# Minibinder substitutions against a Nonlabens thioredoxin domain-containing protein

The target was a thioredoxin domain-containing protein from Nonlabens, possibly a single domain of it.

Target sequence: MKNLLFVTLIFSFAFAKAQTSLPEITLKNLDGKEISLATLSDDKTVVVSLWATWCVPCIRELDTIAEVYEEMQEEINFELVAISVDDSRSTRRVKPAVMGKGWEYTVLLDPNNDVRRHLGNPNVPLTLIIKNGVIVYRHSSFTPGAEDELFDKFKELAG

Starting binder sequence: SALKDLIDRLFYRYAYFGQASHRIYQFMKFLERIRDFLKENGGDEEIIEEIEEEIEELEEILDEMDEMLDAMLALIEELEEIDRRLNQ

Structure prediction before any mutation:
């Protein structure tokens, strides 16, 4: 009985740690170059946005951030990495959608949803702030008018 | 500019259409899970066949919607490139 309780606590702690970091995999960017998720935040804070071309609120969030992105990067040492959860049916649309929007974000493709599955299959949009390999902030959903709170979190945690 | 406004409006029409397509896709995946459950648990073969027919119909609808989405996005990308050239 006591040994089972200790094993249960160890497993619970291990699951919590696994959900506090990105998976150690590579994803392709829009040019087909492989990018390691394990090293994304080695030299800066990274904001990860899980989105899809079929996710209107995701697109609204990324558009809202795009209006102030360069200005925020001058104040805070961070990079936004947009990870597409479009699967094999829609992933071919990610690059032309990004080009049509003119976003300057780093965009990675996760057509197998390895990142989403690692994080417990959250709905999109999902915003993460990653500092020194650790997820220090997680926010689901976006509504118009909530952007000031999100920007305050970027400054608080990425600064 | 009027072209940038047009591109933005077209993009959100594309995005809303994509959202509708995704909801249909999710319903198709739900039917696939029901079909698989019935197959594994000795479900009525006539019901299974009806579900498979619905899945096939939804797949055809999704294929047609995919063609429209591809066409809308190709138009948006072309307009964005034209806008870029006009502003050089």
């Amino acid at each position: 009985m006591k040994n089972l309780l200790f094993v249960t606590l160890i497993f619970s702690f291990a699951f919590a740690k696994a959900q506090t970091s990105l998976p150690e995999i590579t994803l392709k960017n829009l040019d087909g170059k492989e990018i390691s998720l394990a090293t994304l935040s080695d030299d800066k804070t990274v904001v990860v946005s899980l989105w899809a071309t079929w996710c209107v609120p995701c697109i609204r969030e990324l558009d809202t951030i795009a209006e102030v992105y360069e200005e925020m990067q001058e104040e805070i040492n961070f990079e936004l990495v947009a990870i597409s959860v479009d699967d094999s049916r829609s992933t071919r649309r990610v690059k032309p959608a990004v080009m049509g929007k003119g976003w300057e974000y780093t965009v990675l493709l996760d057509p197998n949803n390895d990142v989403r599955r690692h994080l417990g299959n959250p709905n999109v949009p999902l915003t993460l702030i990653i500092k020194n390999g650790v997820i220090v902030y997680r926010h689901s959903s976006f509504t118009p008018g909530a952007e000031d709170e999100l920007f305050d979190k970027f400054k608080e945690l990425a600064g | 500019s009027a072209l940038k406004d047009l591109i933005d409006r077209l993009f959100y029409r594309y995005a809303y259409f994509g959202q509708a397509s995704h909801r249909i896709y999710q319903f198709m995946k739900f039917l696939e899970r029901i079909r698989d459950f019935l197959k594994e648990n000795g479900g009525d073969e006539e019901i299974i066949e009806e579900i498979e027919e619905e899945i096939e119909e939804l797949e055809e609808i999704l294929d047609e919607m995919d063609e429209m989405l591809d066409a809308m996005l190709a138009l948006i990308e072309e307009l964005e490139e034209i806008d870029r050239r006009l502003n050089q």

Every structure and binding outcome here was computed, and nothing was measured experimentally.

## Mutant 1: Phe11 to Met and Arg23 to Gln

In the binder's first helix, Phe11 lay against target Ile59, Ala97 and Lys101, while Arg23 made no lasting contact. Replacing both was expected to reduce affinity sharply. Met11 retained only Lys101, Gln23 stayed clear of the target, and binder Tyr25 lost its hydrogen bond to target Asp87. Poorer nonpolar coverage may have contributed.

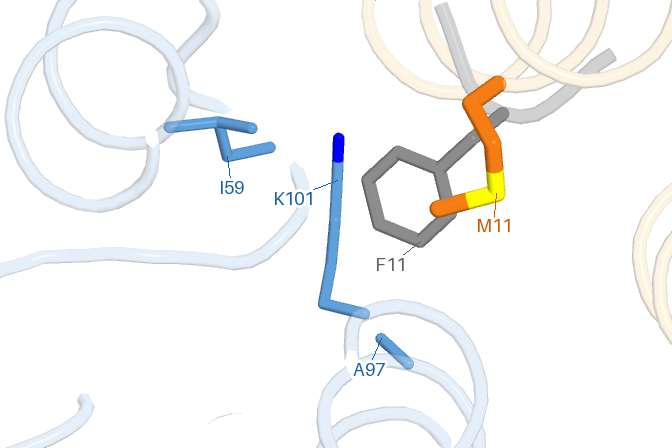
Phe11 to Met beside Ile59, Ala97 and Lys101, with the old side chain gray, the new one orange and target residues blue. The close-ups each come from a single predicted structure, whose polar contacts are dashed; the text counts only contacts that most of the models share.

## Mutant 2: Asp70 to Asn and Leu73 to Phe

On the second helix, Asp70 formed salt bridges with target Arg92 and Arg93, and Leu73 rested on Arg93, Pro96 and Ala97. The modelled interaction became much weaker. Neutral Asn70 only grazed Arg93, and Phe73 kept Pro96 and Ala97 but lost the arginine. Either the missing charge or the bulkier ring could have been responsible.

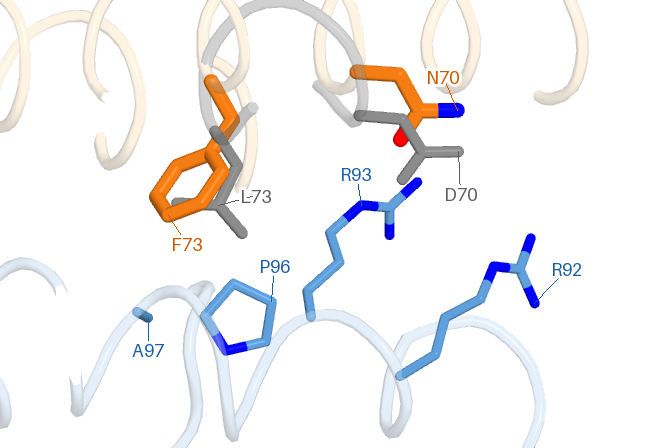
Asp70 to Asn and Leu73 to Phe, with target Arg92, Arg93, Pro96 and Ala97.

## Mutant 3: Tyr14 to Trp and Asp66 to His

Tyr14, on the first helix, leaned on target Arg93, while Asp66, on the second, paired with Arg89 and Arg93. Predicted affinity fell steeply. Trp14 reached target Thr53 and Ala97 as well as Arg93, and His66 hydrogen-bonded to Arg93 but formed no salt bridge. The added packing may not have made up for the lost charge pairing.

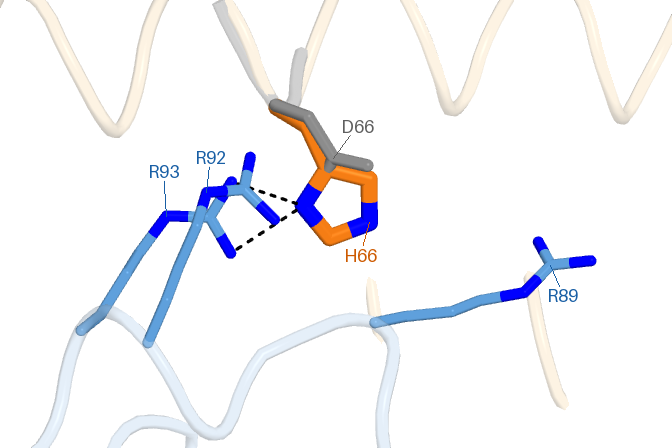
Asp66 to His, with target Arg89, Arg92 and Arg93.

## Mutant 4: Phe11 to Met

Here only Phe11, the ring against target Ile59, Ala97 and Lys101, was replaced. The modelled interaction again got far weaker. Met11 touched Ala97 and Lys101 but missed Ile59, and binder Leu73 slipped off Ala97. Methionine apparently fitted this patch less well, and the Arg23 substitution was not needed for a large loss.

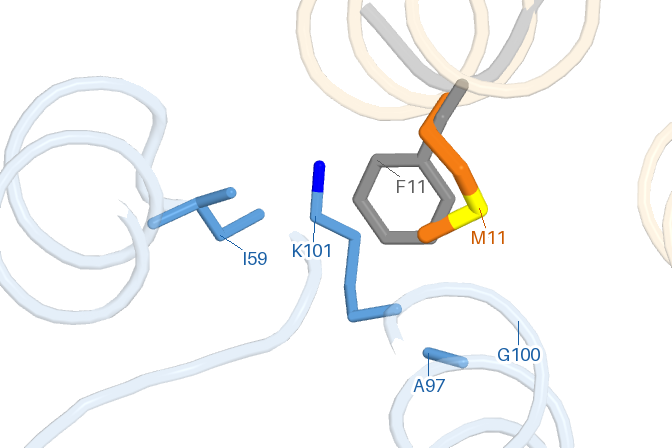
Phe11 to Met, with target Ile59, Ala97, Gly100 and Lys101.

## Mutant 5: Leu69 to Tyr

Leu69 packed against target Arg93 from the second helix. Tyrosine in its place was expected to reduce affinity greatly. Tyr69 still lay against Arg93, so the contacts did not explain the loss, though the larger ring may have been hard to accommodate.

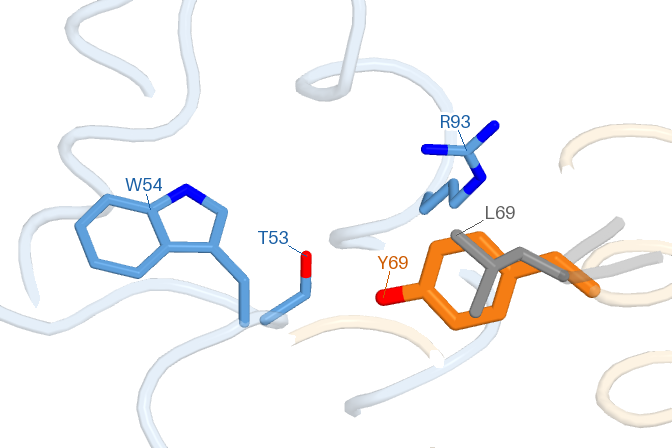
Leu69 to Tyr, with target Thr53, Trp54 and Arg93.

## Mutant 6: Gln19 to Trp

Gln19, in the first helix, rested on target Val56. With tryptophan there, the modelled interaction got weaker. Trp19 left Val56 and merely brushed target Trp54, while binder Asp66 stopped packing against Arg93. The large, rigid indole seemed unable to settle on this surface.

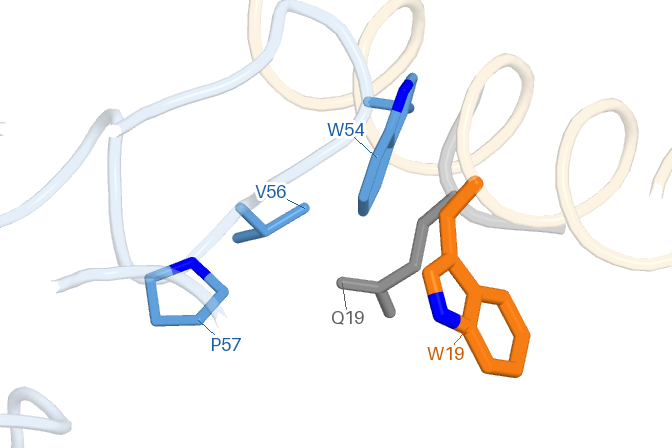
Gln19 to Trp, with target Trp54, Val56 and Pro57.

## Mutant 7: Ala15 to Gly and Ile76 to Met

Ala15, in the first helix, lightly touched target Thr53, Val56 and Ile59, and Ile76, in the second, just reached Gly100. Together the substitutions were expected to reduce affinity substantially. Gly15 grazed only Val56, and Met76 had no stable target contact. Such small contact changes offered little explanation, and the two effects could not be separated.

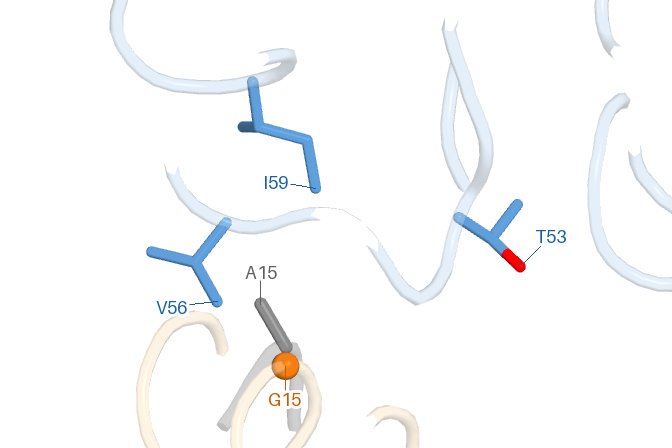
Ala15 to Gly, with target Thr53, Val56 and Ile59.

## Mutant 8: Tyr16 to Leu

Tyr16, on the first helix, covered target Val56 and hydrogen-bonded to Arg60. The modelled interaction weakened markedly. Leu16 kept Val56 but had no polar group to offer Arg60, and binder Asp8 lost its salt bridge to target Lys101. Tyrosine probably suited this spot by combining a packing surface with a hydroxyl.

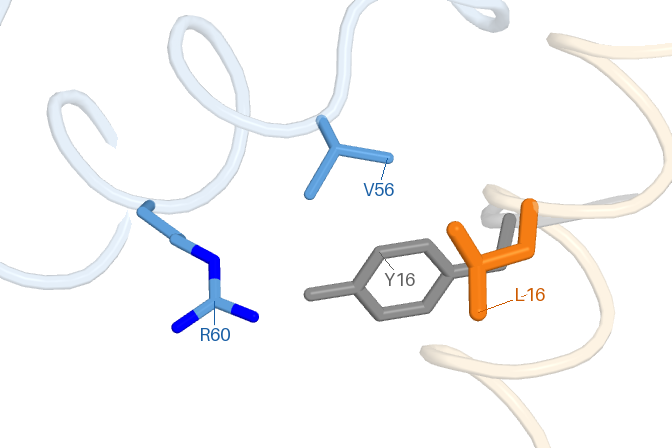
Tyr16 to Leu, with target Val56 and Arg60.

## Mutant 9: Phe11 to Glu and Leu73 to His

Phe11 and Leu73 met at target Ala97, the former also touching Ile59 and Lys101, the latter Arg93 and Pro96. Predicted affinity dropped a long way. Glu11 formed a salt bridge with Lys101 while binder Asp8 lost its own, and His73 held only Pro96. Giving up so much nonpolar packing was the likely cost.

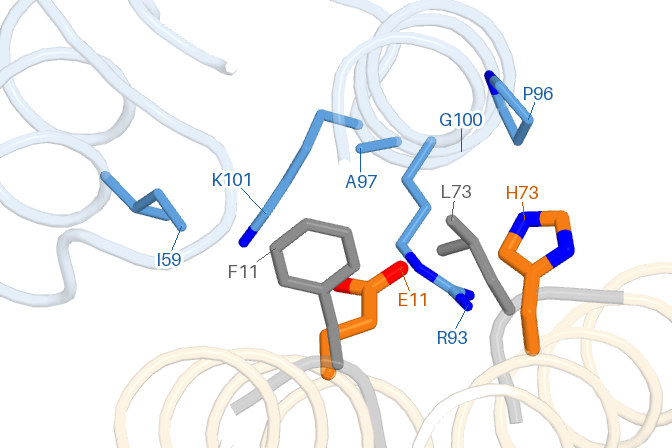
Phe11 to Glu and Leu73 to His, with target Ile59, Arg93, Pro96, Ala97 and Lys101.

## Mutant 10: Glu77 to Leu

Glu77, toward the end of the second helix, lay against target Pro96. This substitution was expected to enhance affinity. Leu77 kept Pro96 and also reached target Met99, nonpolar neighbours that probably suited a hydrocarbon side chain better than a carboxylate. The mutant replaced the starting design as the parent.

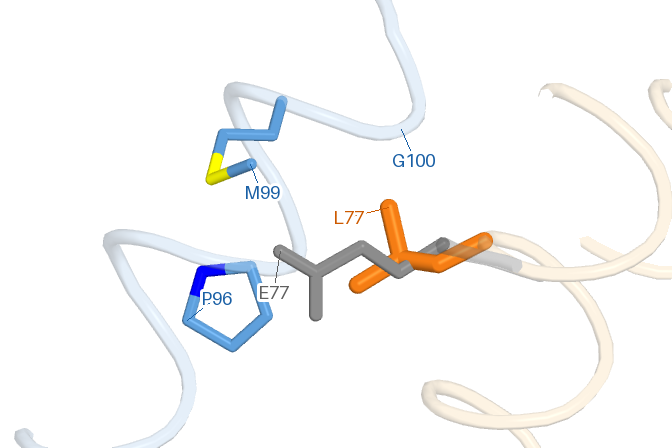
Glu77 to Leu, with target Pro96, Met99 and Gly100.

## Mutant 11: Phe11 to Trp and Tyr14 to Phe

In the parent, Phe11 contacted target Ile59, Ala97 and Lys101, while Tyr14 only skimmed Thr53 and Arg93. The modelled interaction got stronger, and both substitutions were carried forward.

Trp11 lay across Ala97, Gly100 and Lys101, Phe14 packed against Arg93, and binder Ala15 settled onto target Val56. Closer packing apparently outweighed the loss of binder Asp8's salt bridge to Lys101 and Tyr12's contacts with target Ile59 and Asp63, though neither substitution could be credited alone.

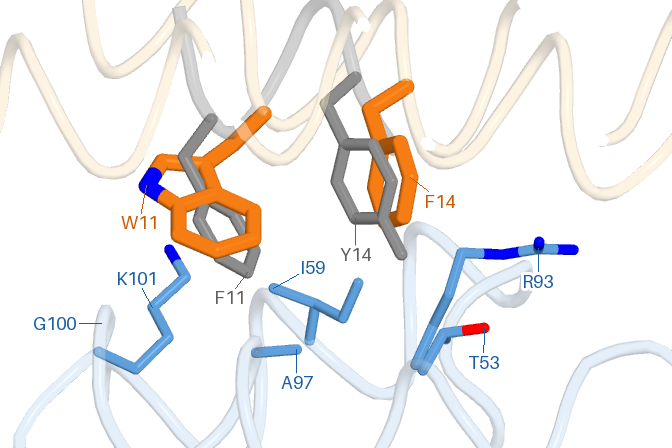
Phe11 to Trp and Tyr14 to Phe, with target Thr53, Ile59, Arg93, Ala97, Gly100 and Lys101.

## Mutant 12: Ala74 to Met and Glu81 to Arg

Neither Ala74 nor Glu81, both in the second helix, touched the target consistently. Changing them was expected to reduce affinity. The new side chains also stayed out of the interface, leaving the result unexplained by contacts.

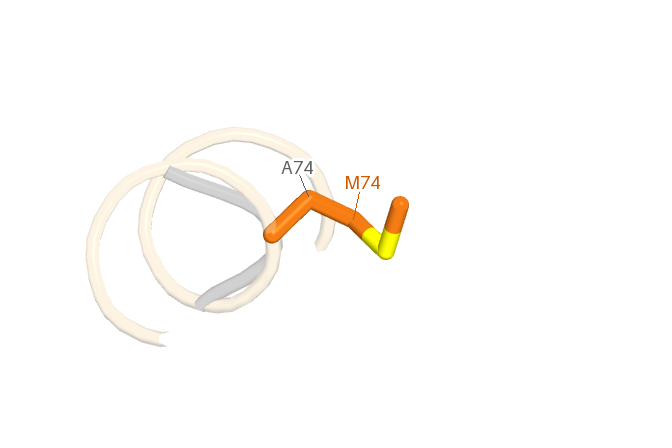
Ala74 to Met, with no target residue near enough to be drawn.

## Mutant 13: Ala15 to Gly

Ala15 now packed against target Val56. Removing its methyl group left predicted affinity about the same, and the parent was retained. Gly15 lightly touched Thr53, Trp54 and Val56, while binder Tyr12 came off Val56. The methyl seemed dispensable here, which cast suspicion on Met76 in mutant 7, although that had a different parent.

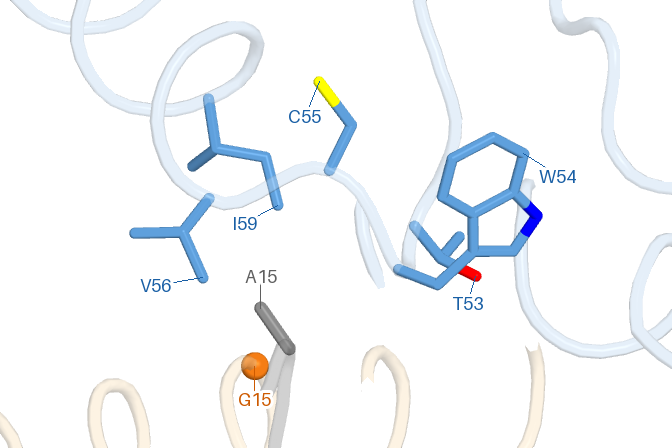
Ala15 to Gly, with target Thr53, Trp54, Cys55, Val56 and Ile59.

## Mutant 14: Asp63 to Glu and Leu69 to Ala

On the binder's second helix, Asp63 formed a salt bridge with target Arg89, and Leu69 touched Arg93. The modelled interaction got weaker. Glu63 lost the salt bridge despite keeping its charge, and Ala69 still met Arg93. Binder Ser21 gained a hydrogen bond to Arg89, while Tyr25 left target Asp87. A misplaced carboxylate or the smaller side chain at 69 could have been the cause.

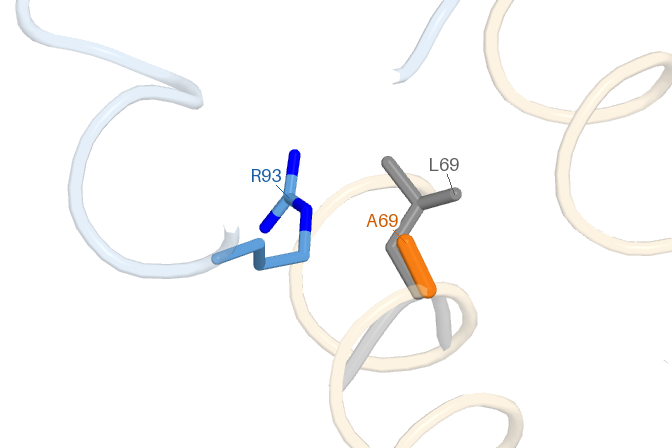
Leu69 to Ala, with target Arg93.

## Mutant 15: Trp11 to Met

Trp11 covered target Ala97, Gly100 and Lys101. Methionine in its place was expected to reduce affinity. Met11 touched the same residues, and binder Asp8 and Tyr12 regained the contacts lost in mutant 11, but Ala15 came away from target Val56. These changes gave no clear explanation, although methionine had now fared worse than both aromatic residues.

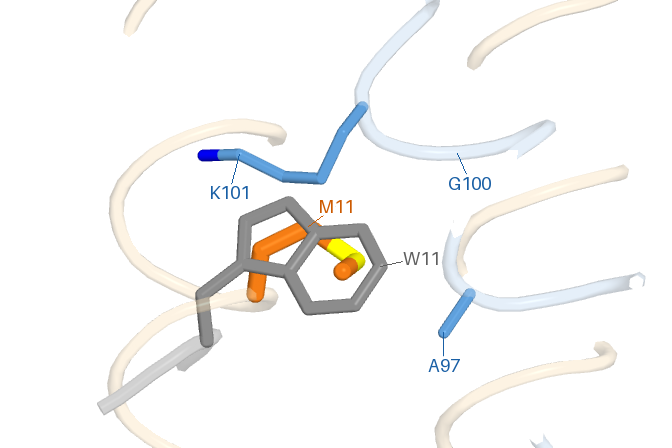
Trp11 to Met, with target Ala97, Gly100 and Lys101.

## Mutant 16: Trp11 to Gln and Ala15 to Gly

This mutant altered Trp11, which lay on target Ala97, Gly100 and Lys101, and Ala15, which rested on Val56. The modelled interaction was essentially unchanged, so the parent stayed.

Both new residues made only glancing contacts, and binder Tyr16 and Leu73 lost target Val56 and Pro96, respectively. However, binder Phe14 gained target Thr53, Gln19 gained Trp54 and His22 gained Asp87. This repacking may have compensated, suggesting that a ring at 11 was not essential alongside Gly15.

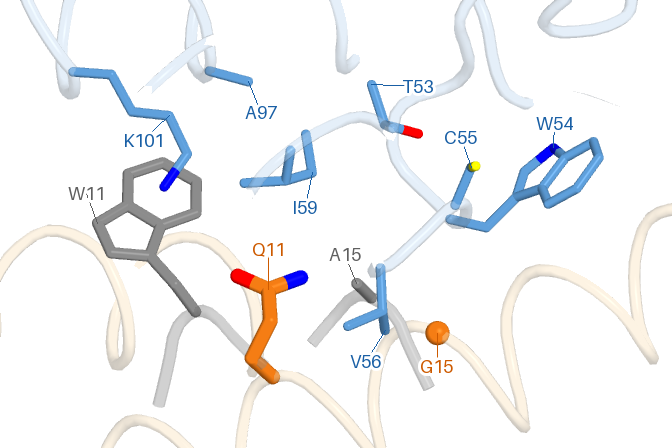
Trp11 to Gln and Ala15 to Gly, with target Thr53, Trp54, Val56, Ile59, Ala97 and Lys101.

## Mutant 17: Ala15 to Gly and Gln19 to Leu

Ala15 sat against target Val56, and Gln19, one helical turn along, only brushed Trp54. The pair of substitutions was expected to enhance affinity, and the mutant became the parent.

Leu19 packed against Trp54, while Gly15 lightly touched Thr53, Trp54 and Val56. Since Gly15 alone had been neutral, the gain probably came from leucine meeting the indole with less bulk than Trp19 had brought. Whether it needed the neighbouring glycine was untested.

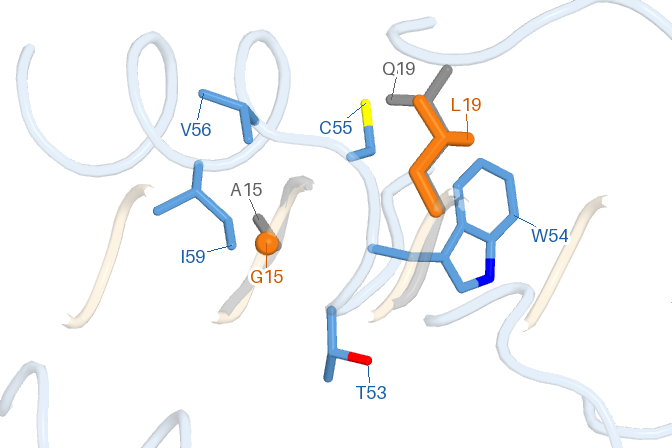
Ala15 to Gly and Gln19 to Leu, with target Thr53, Trp54, Cys55, Val56 and Ile59.

## Mutant 18: Leu73 to Tyr and Leu77 to Met

Both leucines touched target Pro96, with Leu73 also contacting Arg93 and Ala97. The modelled interaction became far weaker. Tyr73 kept Arg93 and Ala97 and Met77 moved to Gly100, so neither covered Pro96. Binder Trp11 lost Ala97 and Gly100, and Phe14 lost Arg93, suggesting a disturbance that spread to the first helix.

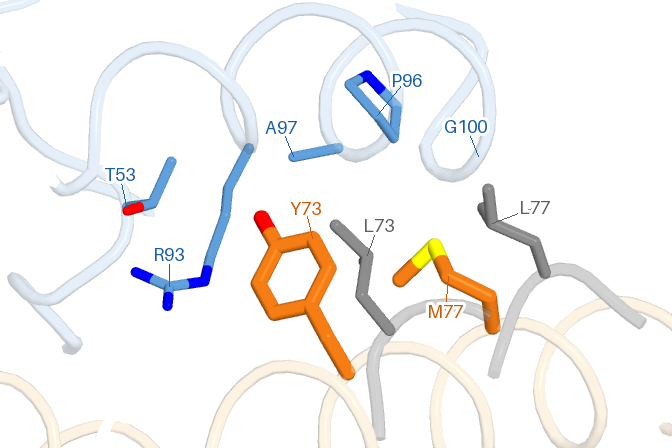
Leu73 to Tyr and Leu77 to Met, with target Arg93, Pro96, Ala97 and Gly100.

## The final design

Mutant 17 was the best overall, carrying Phe11 to Trp, Tyr14 to Phe, Ala15 to Gly, Gln19 to Leu and Glu77 to Leu. Its interface was confidently modelled, and its predicted affinity was far greater than that of the starting design.

Final binder sequence: SALKDLIDRLWYRFGYFGLASHRIYQFMKFLERIRDFLKENGGDEEIIEEIEEEIEELEEILDEMDEMLDAMLALILELEEIDRRLNQ

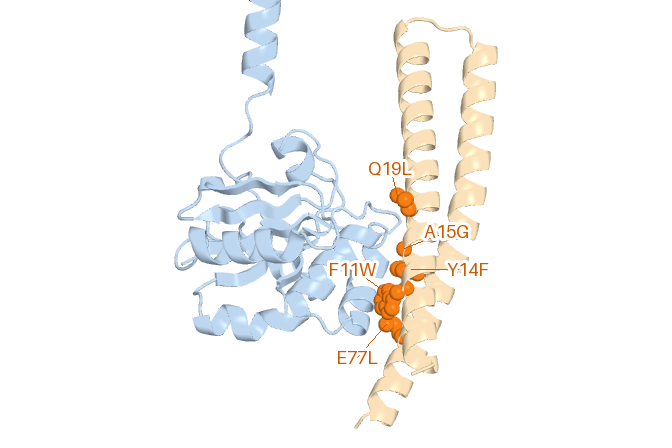
The final complex, with the target pale blue, the binder pale orange and side chains that differ from the start shown as orange spheres.

## What the target wants from a binder

The predictions favor acidic side chains facing target Arg89, Arg92 and Arg93, supplied by binder Asp63, Asp66 and Asp70. Every mutant that altered one fared worse, though each carried a second substitution. Binder Phe14 and Leu69 add packing against Arg93, and Tyr25 and Leu62 against Arg89.

Along the target helix from Pro96 to Lys101, they favor nonpolar coverage, with leucines at binder positions 73 and 77 and tryptophan at 11. Glutamine at 11 was tolerated together with Gly15. Around target Trp54 and Val56, they favor binder Leu19 beside His22 on the indole, a small residue at 15, and Tyr12 and Tyr16 against the valine.

The predictions argue against methionine at binder position 11, leucine at 16, tryptophan at 19 and tyrosine at 69. Rings at 73 also appeared only in much poorer mutants, always with another substitution. Overall, the models favor well-fitted nonpolar side chains next to an intact set of salt bridges, with no general reward for added bulk.